Engineer: The target is a polyketide cyclase/dehydrase/lipid transport protein from Blastococcus colisei, possibly just one domain: MAAEETVRCTNAAGFSVAHPADWSVNRGDVLPGCSWFAAEPFTVPEASDVRLADITLSVQPGTDLFARWPDEIARSTVEVGGRPALRVEQVTGPGFYPEGTPITTYVVDLGPARDGDEVLVADTVGLPGSDHDRNVEVLDAMMASLALDGAGRV

The starting design is a 69-residue minibinder: SSMKERILFLIFYLFAFLMMNGSPEIQEKAKEIMDIVLNNDLSEEELFKYLKEMEEVYKLYIEEKKKKQ

Predicted starting complex, target first:
């Protein structure tokens, strides 16, 4: 079979990733472009707190994100874009998401930036009706393709 | 599923959760949102707004739970 067709997109926060060519990506009206990725079209404004996209990437302050996560069931140390990273798996308890919702998250240590240390957080939340196994595979491939442009990084 | 379906799912889920677990005040706030969602033909963008409002009610529930002494 032919290889899966991908395209790259660049986020103004200083990274690029390759994603499936037939996925939809946010326009950049609210968040930087290359932050929200979904297998199907969407029209909602990208927003920070709700994980409606199949895959979400964001740059955040490098604080306690490397601490143990709520409902964490597994973690591994990996390298992403030449940087130290964690790959964390969670299965949520009852709360904001239905009990038993699987979440896979990468936390990539971006090191110092102009405003202190930063991390890239890339996640997929396995809401009912989503194809979580497929989304995890895409997330893993996106992380394997991650490139940091180095602007503002030391 | 479509983004609109995901939004509706979460609104319904949070409503059910808050009705089962919330105080009468929390239940009333959740009902107000659900009444609007059920009685109107809302666009995807409008539904997203009400999902965010239901999320705020969930946060109030969490605050009340933390204050319980």
């Amino acid at each position: 079979m032919a290889a899966e067709e991908t395209v790259r997109c660049t986020n103004a926060a200083g990274f690029s990733v390759a994603h499936p060519a037939d996925w939809s990506v946010n326009r950049g009206d609210v968040l930087p472009g290359c932050s929200w990725f979904a297998a199907e079209p969407f029209t909602v404004p990208e927003a920070s707190d709700v994980r409606l996209a199949d895959i979400t990437l964001s740059v955040q302050p490098g604080t306690d994100l490397f601490a143990r996560w709520p409902d964490e069931i597994a973690r591994s140390t990996v390298e992403v874009g030449g940087r130290p990273a964690l790959r964390v798996e969670q299965v949520t308890g009852p709360g904001f998401y239905p009990e038993g919702t699987p979440i896979t998250t990468y936390v990539v240590d971006l090191g110092p930036a102009r405003d202190g240390d930063e991390v890239l957080v890339a996640d997929t939340v396995g809401l009912p009706g989503s194809d979580h196994d497929r989304n995890v595979e895409v997330l893993d491939a996106m992380m394997a393709s991650l490139a940091l442009d180095g602007a503002g990084r030391v | 599923s479509s983004m609109k379906e995901r939004i509706l799912f979460l609104i319904f889920y949070l409503f059910a959760f808050l009705m089962m677990n919330g105080s009468p005040e929390i239940q009333e706030k959740a009902k107000e949102i659900m009444d609007i969602v059920l009685n109107n033909d809302l666009s995807e963008e409008e539904l997203f707004k009400y999902l965010k409002e239901m999320e705020e009610v969930y946060k109030l529930y969490i605050e009340e739970k933390k204050k319980k002494q």

Where does it sit?

Analyst: Its first and third helices lie against target loops, including F42 to D54, G95 to P98, and L127 with P128. All structures and outcomes here are computed rather than measured. Each candidate is compared with the parent, the best design so far.

Engineer: In helix 1, R6 forms a salt bridge with target D54 and hydrogen-bonds to target L52's backbone. Y13 bonds to the backbone of target G95 and Y97 and rests against P98. What happens to binding with R6->L + Y13->M?

Analyst: It is predicted to get much weaker, with no reliable placement. Neither new side chain can make those polar bonds, so either could be responsible.

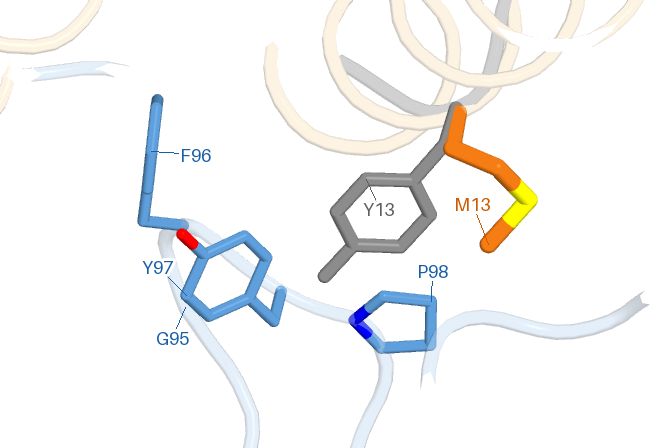
Y13->M is overlaid on the parent's pose near target G95 to P98, with the old side chain gray, the new orange and target residues blue. Dashes in these pictures mark polar contacts in a single prediction; some don't hold up in repeat predictions, and the text doesn't count them.

Engineer: In helix 3, E45 grazes target V44 and P45, while L51 leans on target L52. If the parent acquires E45->M + L51->G, which way does binding move?

Analyst: Sharply downward, most likely; the complex becomes uncertain. Glycine removes a nonpolar contact and tends to loosen helices, making it the likelier cause.

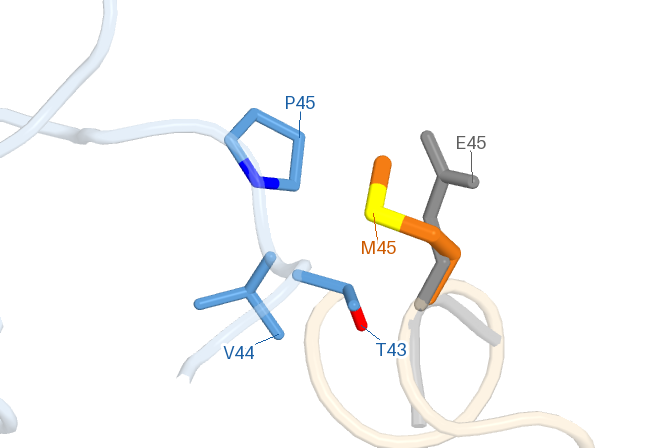
E45->M is overlaid on the parent's pose near target T43, V44 and P45.

Engineer: F9 lies against target P98 and P128, and E44 hydrogen-bonds to target T43 and V44. Is F9->L + E44->V a weaker or stronger partner?

Analyst: Far weaker in the prediction, without a dependable pose. Losing a ring against the prolines or losing the hydrogen bonds could each explain it.

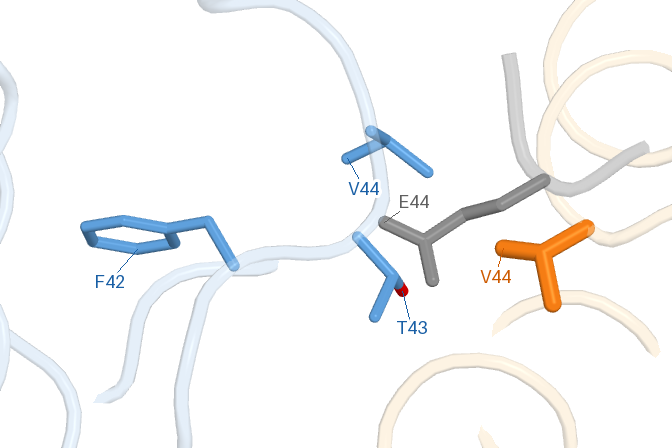
E44->V is shown with target F42, T43 and V44.

Engineer: Quick check on E44->K alone, at that same contact with target T43 and V44: gain, loss, or wash?

Analyst: A large predicted loss, with no settled pose. Glutamate can accept hydrogen bonds from backbone amides, whereas lysine only donates, which may be the mismatch.

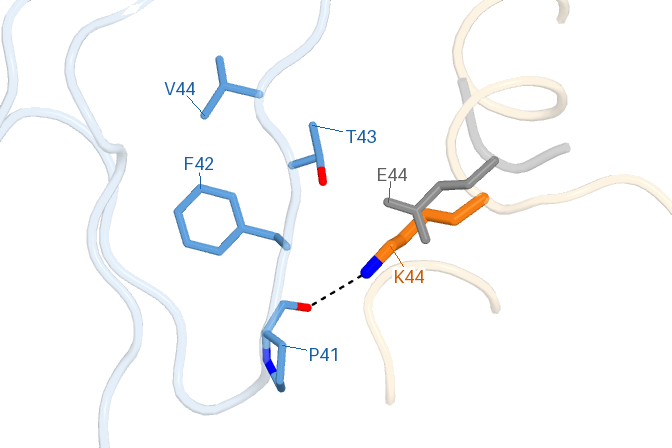
E44->K is shown with target P41 to V44.

Engineer: Y58, in helix 3, covers target G95 and F96 and bonds to the F96 backbone. What does Y58->D do?

Analyst: Predicted binding falls steeply, and the placement is unreliable. Aspartate is probably too short for that bond and too polar to sit against phenylalanine.

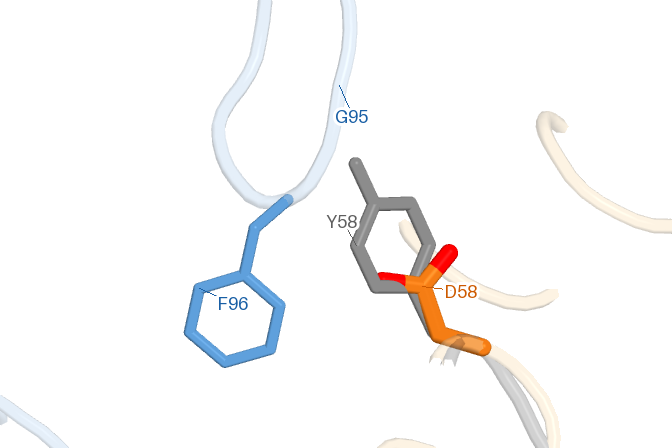
Y58->D is overlaid on the parent's pose near target G95 and F96.

Engineer: R6 still holds target D54, and Y13 the G95 loop. Where would R6->L + Y13->P take binding?

Analyst: Far downward, in the model, with no trustworthy pose. Besides removing polar bonds at both positions, this puts proline inside a helix, which probably distorts it.

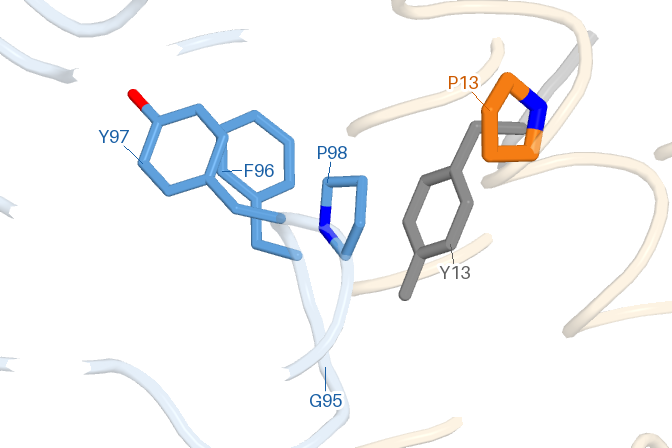
Y13->P is overlaid on the parent's pose near target G95 to P98.

Engineer: F48 contacts target V44, P45 and L52. E55 touches target F96, close to the like charge of D49. Is F48->W + E55->Y weaker or stronger?

Analyst: Apparently neither, going by the prediction. W48 additionally reaches target A47 and V50, Y55 rests on D49 and F96, and binder Y13 picks up F96. The contacts don't explain the tie, and the parent stays.

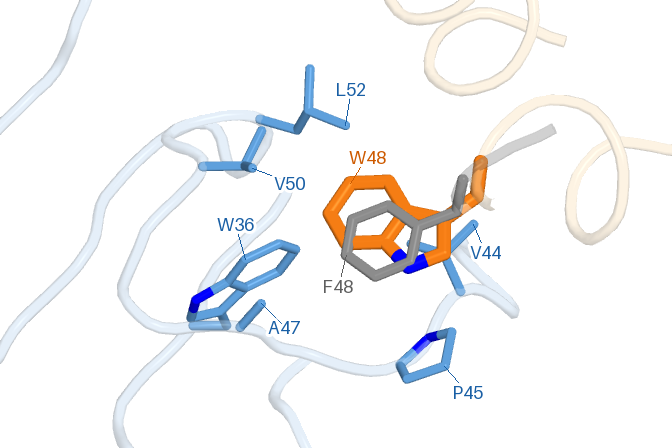
F48->W is shown with target W36, V44, P45, A47, V50 and L52.

Engineer: Binder K52 just brushes target A47. K52->L: gain, loss, or wash?

Analyst: A predicted gain, making this the parent. The leucine only skims target V50, while binder Y13 gains contact with target F96. An uncharged, helix-friendly residue may suit this nonpolar edge, though so little direct contact leaves the reason uncertain.

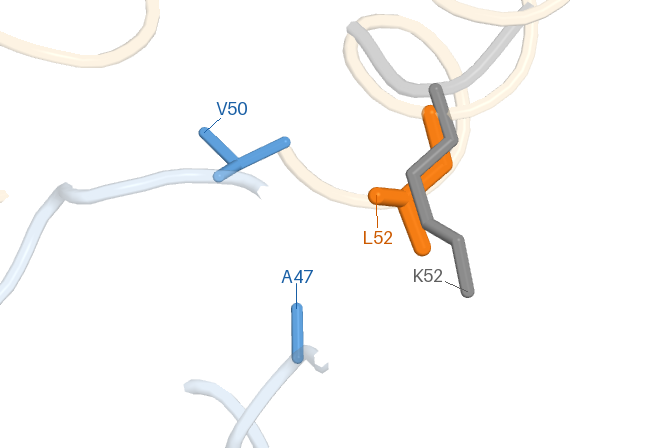
K52->L is shown with target A47 and V50.

Engineer: M3 nestles against target F42, V44 and L52, and Y13 keeps its backbone bonds to target G95 and Y97. What happens with M3->L + Y13->F?

Analyst: Modelled binding gets much weaker, and no pose is dependable. Phenylalanine lacks the hydroxyl for those bonds, though branched leucine might also fit poorly at position 3.

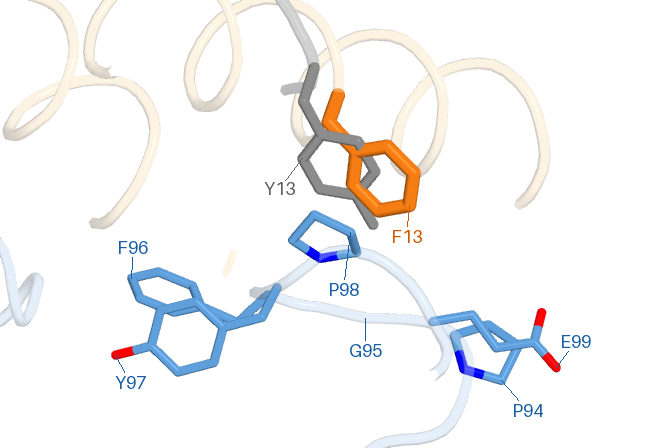
Y13->F is shown with target P94 to E99.

Engineer: F48 sits against target V44, P45 and L52; I62 makes no lasting target contact. Which way does binding go with F48->L + I62->K?

Analyst: Downward, the model suggests. L48 touches target T43 and L52, and K62 stays clear. Helix 3 gains contacts with target P45, S48 and V50, but binder I7 loses target L52, Y13 loses F96, and E44 loses its bond to the T43 backbone. That rearrangement may be the cost, from either replacement.

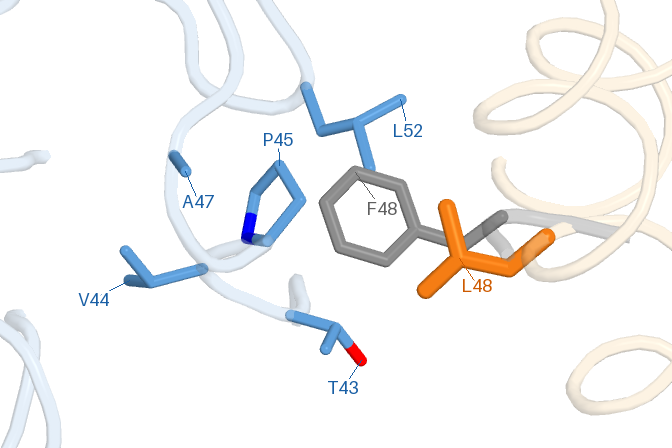
F48->L is shown with target T43, V44, P45, A47 and L52.

Engineer: Is R6->W, at the contact with target D54 and L52, a weaker or stronger partner?

Analyst: Much weaker, by the prediction, with no credible placement. Tryptophan offers bulk but no positive charge for D54, which suggests the salt bridge matters.

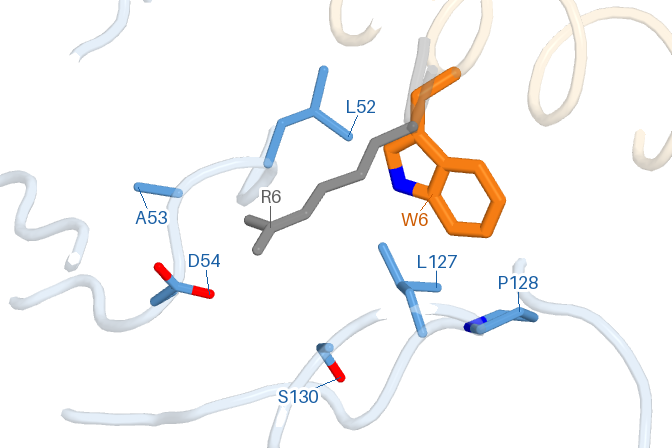
R6->W is shown with target L52, A53, D54, L127, P128 and S130.

Engineer: L10 touches target L127, and F48 still meets target V44, P45 and L52. L10->M + F48->L: gain, loss, or wash?

Analyst: A computed gain, and both carry forward. M10 spans target V50, Y97 and L127, while L48 keeps V44 and P45. Binder L51 adds target V50, and binder L52 and E55 engage target S48. Flexible methionine may fill its space better. Since F48->L also appeared in a weaker candidate, its own effect is unresolved.

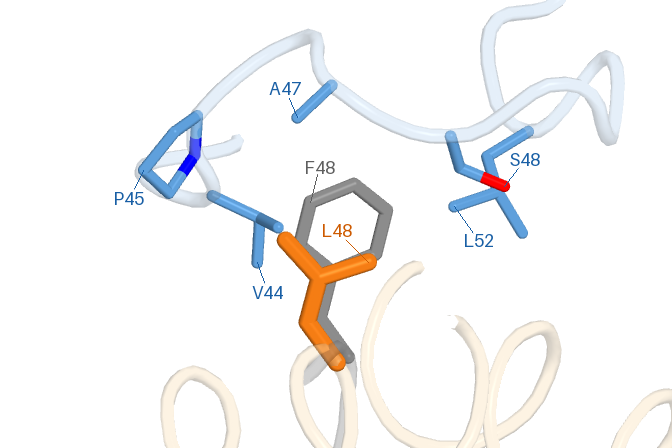
F48->L is shown with target V44, P45, A47, S48 and L52.

Engineer: I7 contacts target L52, while E44 bonds to target T43 and touches V44. What comes of I7->L + E44->Q?

Analyst: Predicted binding drops substantially. L7 retains target L52, but Q44 hardly reaches T43. Together with the valine and lysine results, that hints at a preference for negative charge here, though I7->L may contribute.

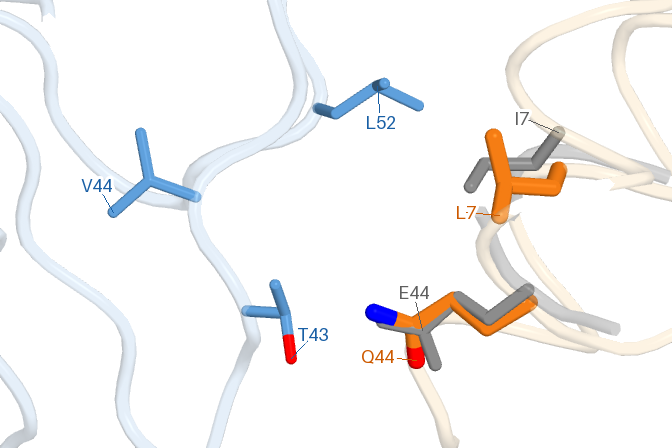
E44->Q and I7->L are shown with target T43, V44 and L52.

Engineer: Y13 bonds to the backbone of target G95 and Y97 beside P98; E53 has no persistent target contact. Where does Y13->H + E53->K move binding?

Analyst: Upward, the model indicates, so this becomes the parent. H13 bonds to the backbone of target G95 and F96 and lies against Y97 and P98. A smaller ring that still hydrogen-bonds plausibly suits this loop. K53 makes no steady contact, but could help through overall charge, as the target is acidic.

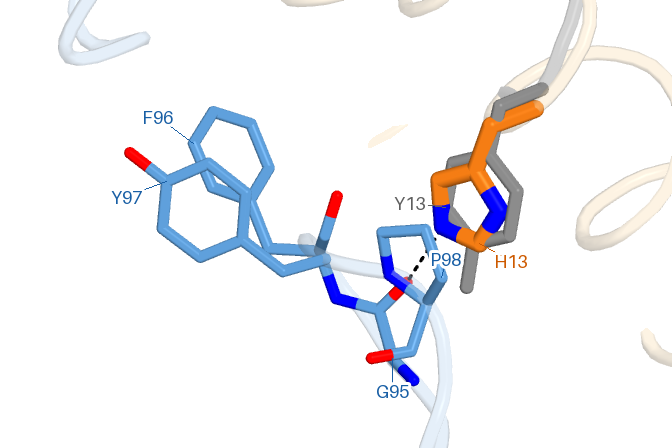
Y13->H is shown with target G95 to P98.

Engineer: F17 rests on target G95, and L60 has no regular target contact. Is F17->Y + L60->E weaker or stronger?

Analyst: Considerably weaker, as modelled, and the pose is unresolved. The added hydroxyl might crowd the loop, or glutamate might unsettle the binder's fold.

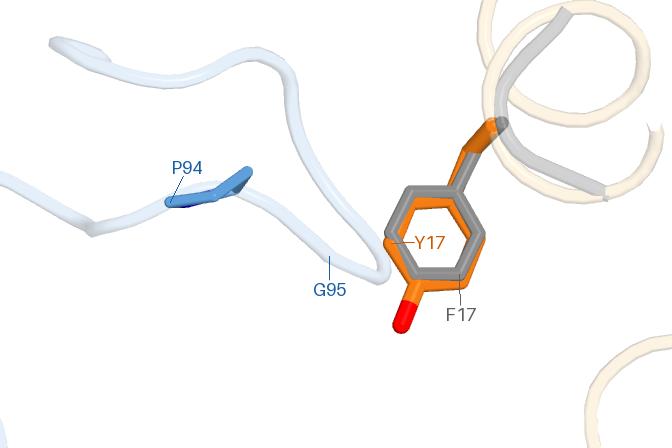
F17->Y is overlaid on the parent's pose near target P94 and G95.

Engineer: R6 now lies against target L52 as well as bonding to it and D54. R6->S: gain, loss, or wash?

Analyst: A large predicted loss. Serine makes no stable contact and the binder shifts: L51 leaves target L52, and Y58 loses G95 and its bond to F96. Arginine's reach and charge seem to help position the whole binder.

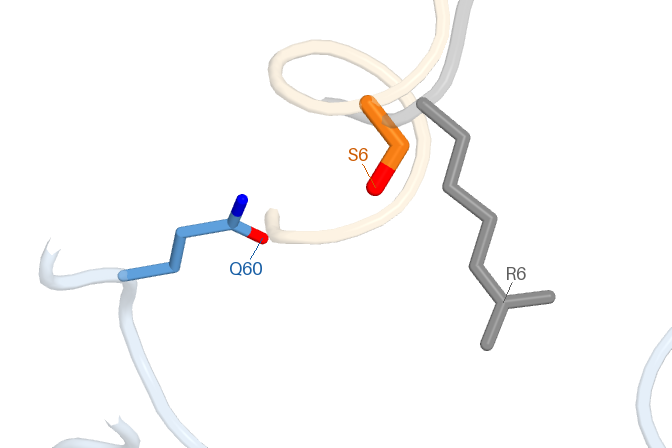
R6->S is shown near target Q60, with the parent overlaid on the new pose.

Engineer: What happens with R6->H at that same contact with target L52 and D54?

Analyst: Binding is expected to weaken greatly, with no convincing pose. Histidine is shorter and mostly neutral, so it probably cannot replace the salt bridge.

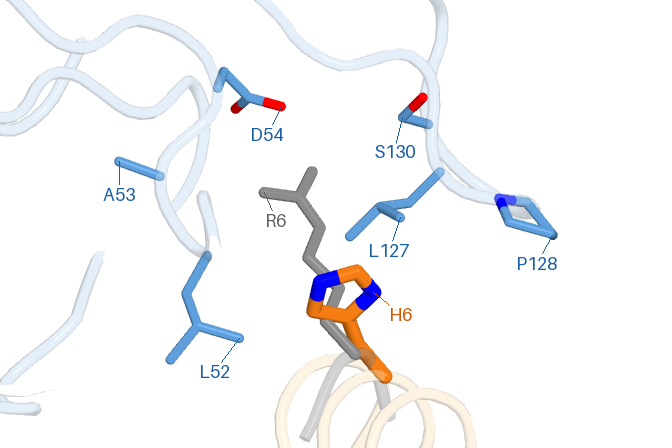
R6->H is overlaid on the parent's pose near target L52, A53, D54, L127, P128 and S130.

Engineer: F17 touches target G95, and binder L52 now meets target A47 and S48. Which way does F17->L + L52->F send binding?

Analyst: Well downward, in the prediction. Both new residues keep those contacts, yet Y58 loses target G95 and its bond to the F96 backbone. Either size change might disturb how helix 3 sits.

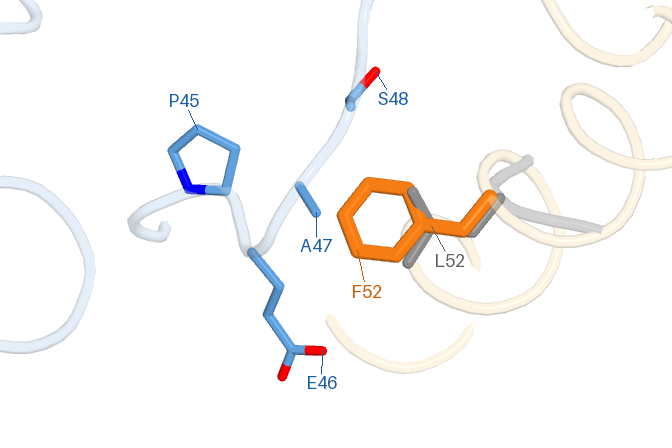
L52->F is shown with target P45 to S48.

Engineer: Which design comes out best?

Analyst: The one carrying L10->M + Y13->H + F48->L + K52->L + E53->K: SSMKERILFMIFHLFAFLMMNGSPEIQEKAKEIMDIVLNNDLSEEELLKYLLKMEEVYKLYIEEKKKKQ

Its predicted binding is far better than the start's, and the modelled interface is confident.

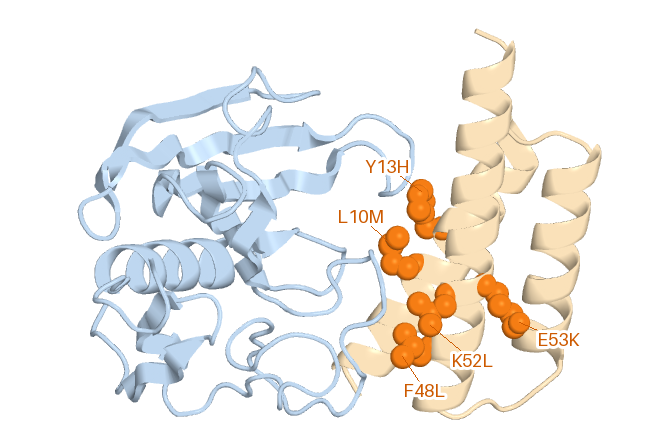
The final complex shows the target in pale blue, the binder in pale orange, and side chains that differ from the start as orange spheres.

Engineer: What does this target want from a binder?

Analyst: The predictions favor polar anchors around a nonpolar center. The best-supported binder positions are R6, long and positive for target D54; Y58, aromatic and bonded to the F96 backbone; and E44, acidic beside T43 and V44, although its final contacts don't explain that preference. Position 13 appears to need a hydrogen-bonding ring, histidine or tyrosine, for the G95 loop.

Nonpolar M3, I7, M10, L48 and L51 cover the patch around target V44, V50 and L52, while F9, L14 and F17 meet P98, F96 and G95. At the edge, binder position 52 favors leucine over lysine, and E55 and K59 bond to target S48 and D49.

The predictions argue against removing those anchors and, less firmly because the changes came paired, against glycine or proline within the helices, replacing F17, or adding bulk just to make more contact.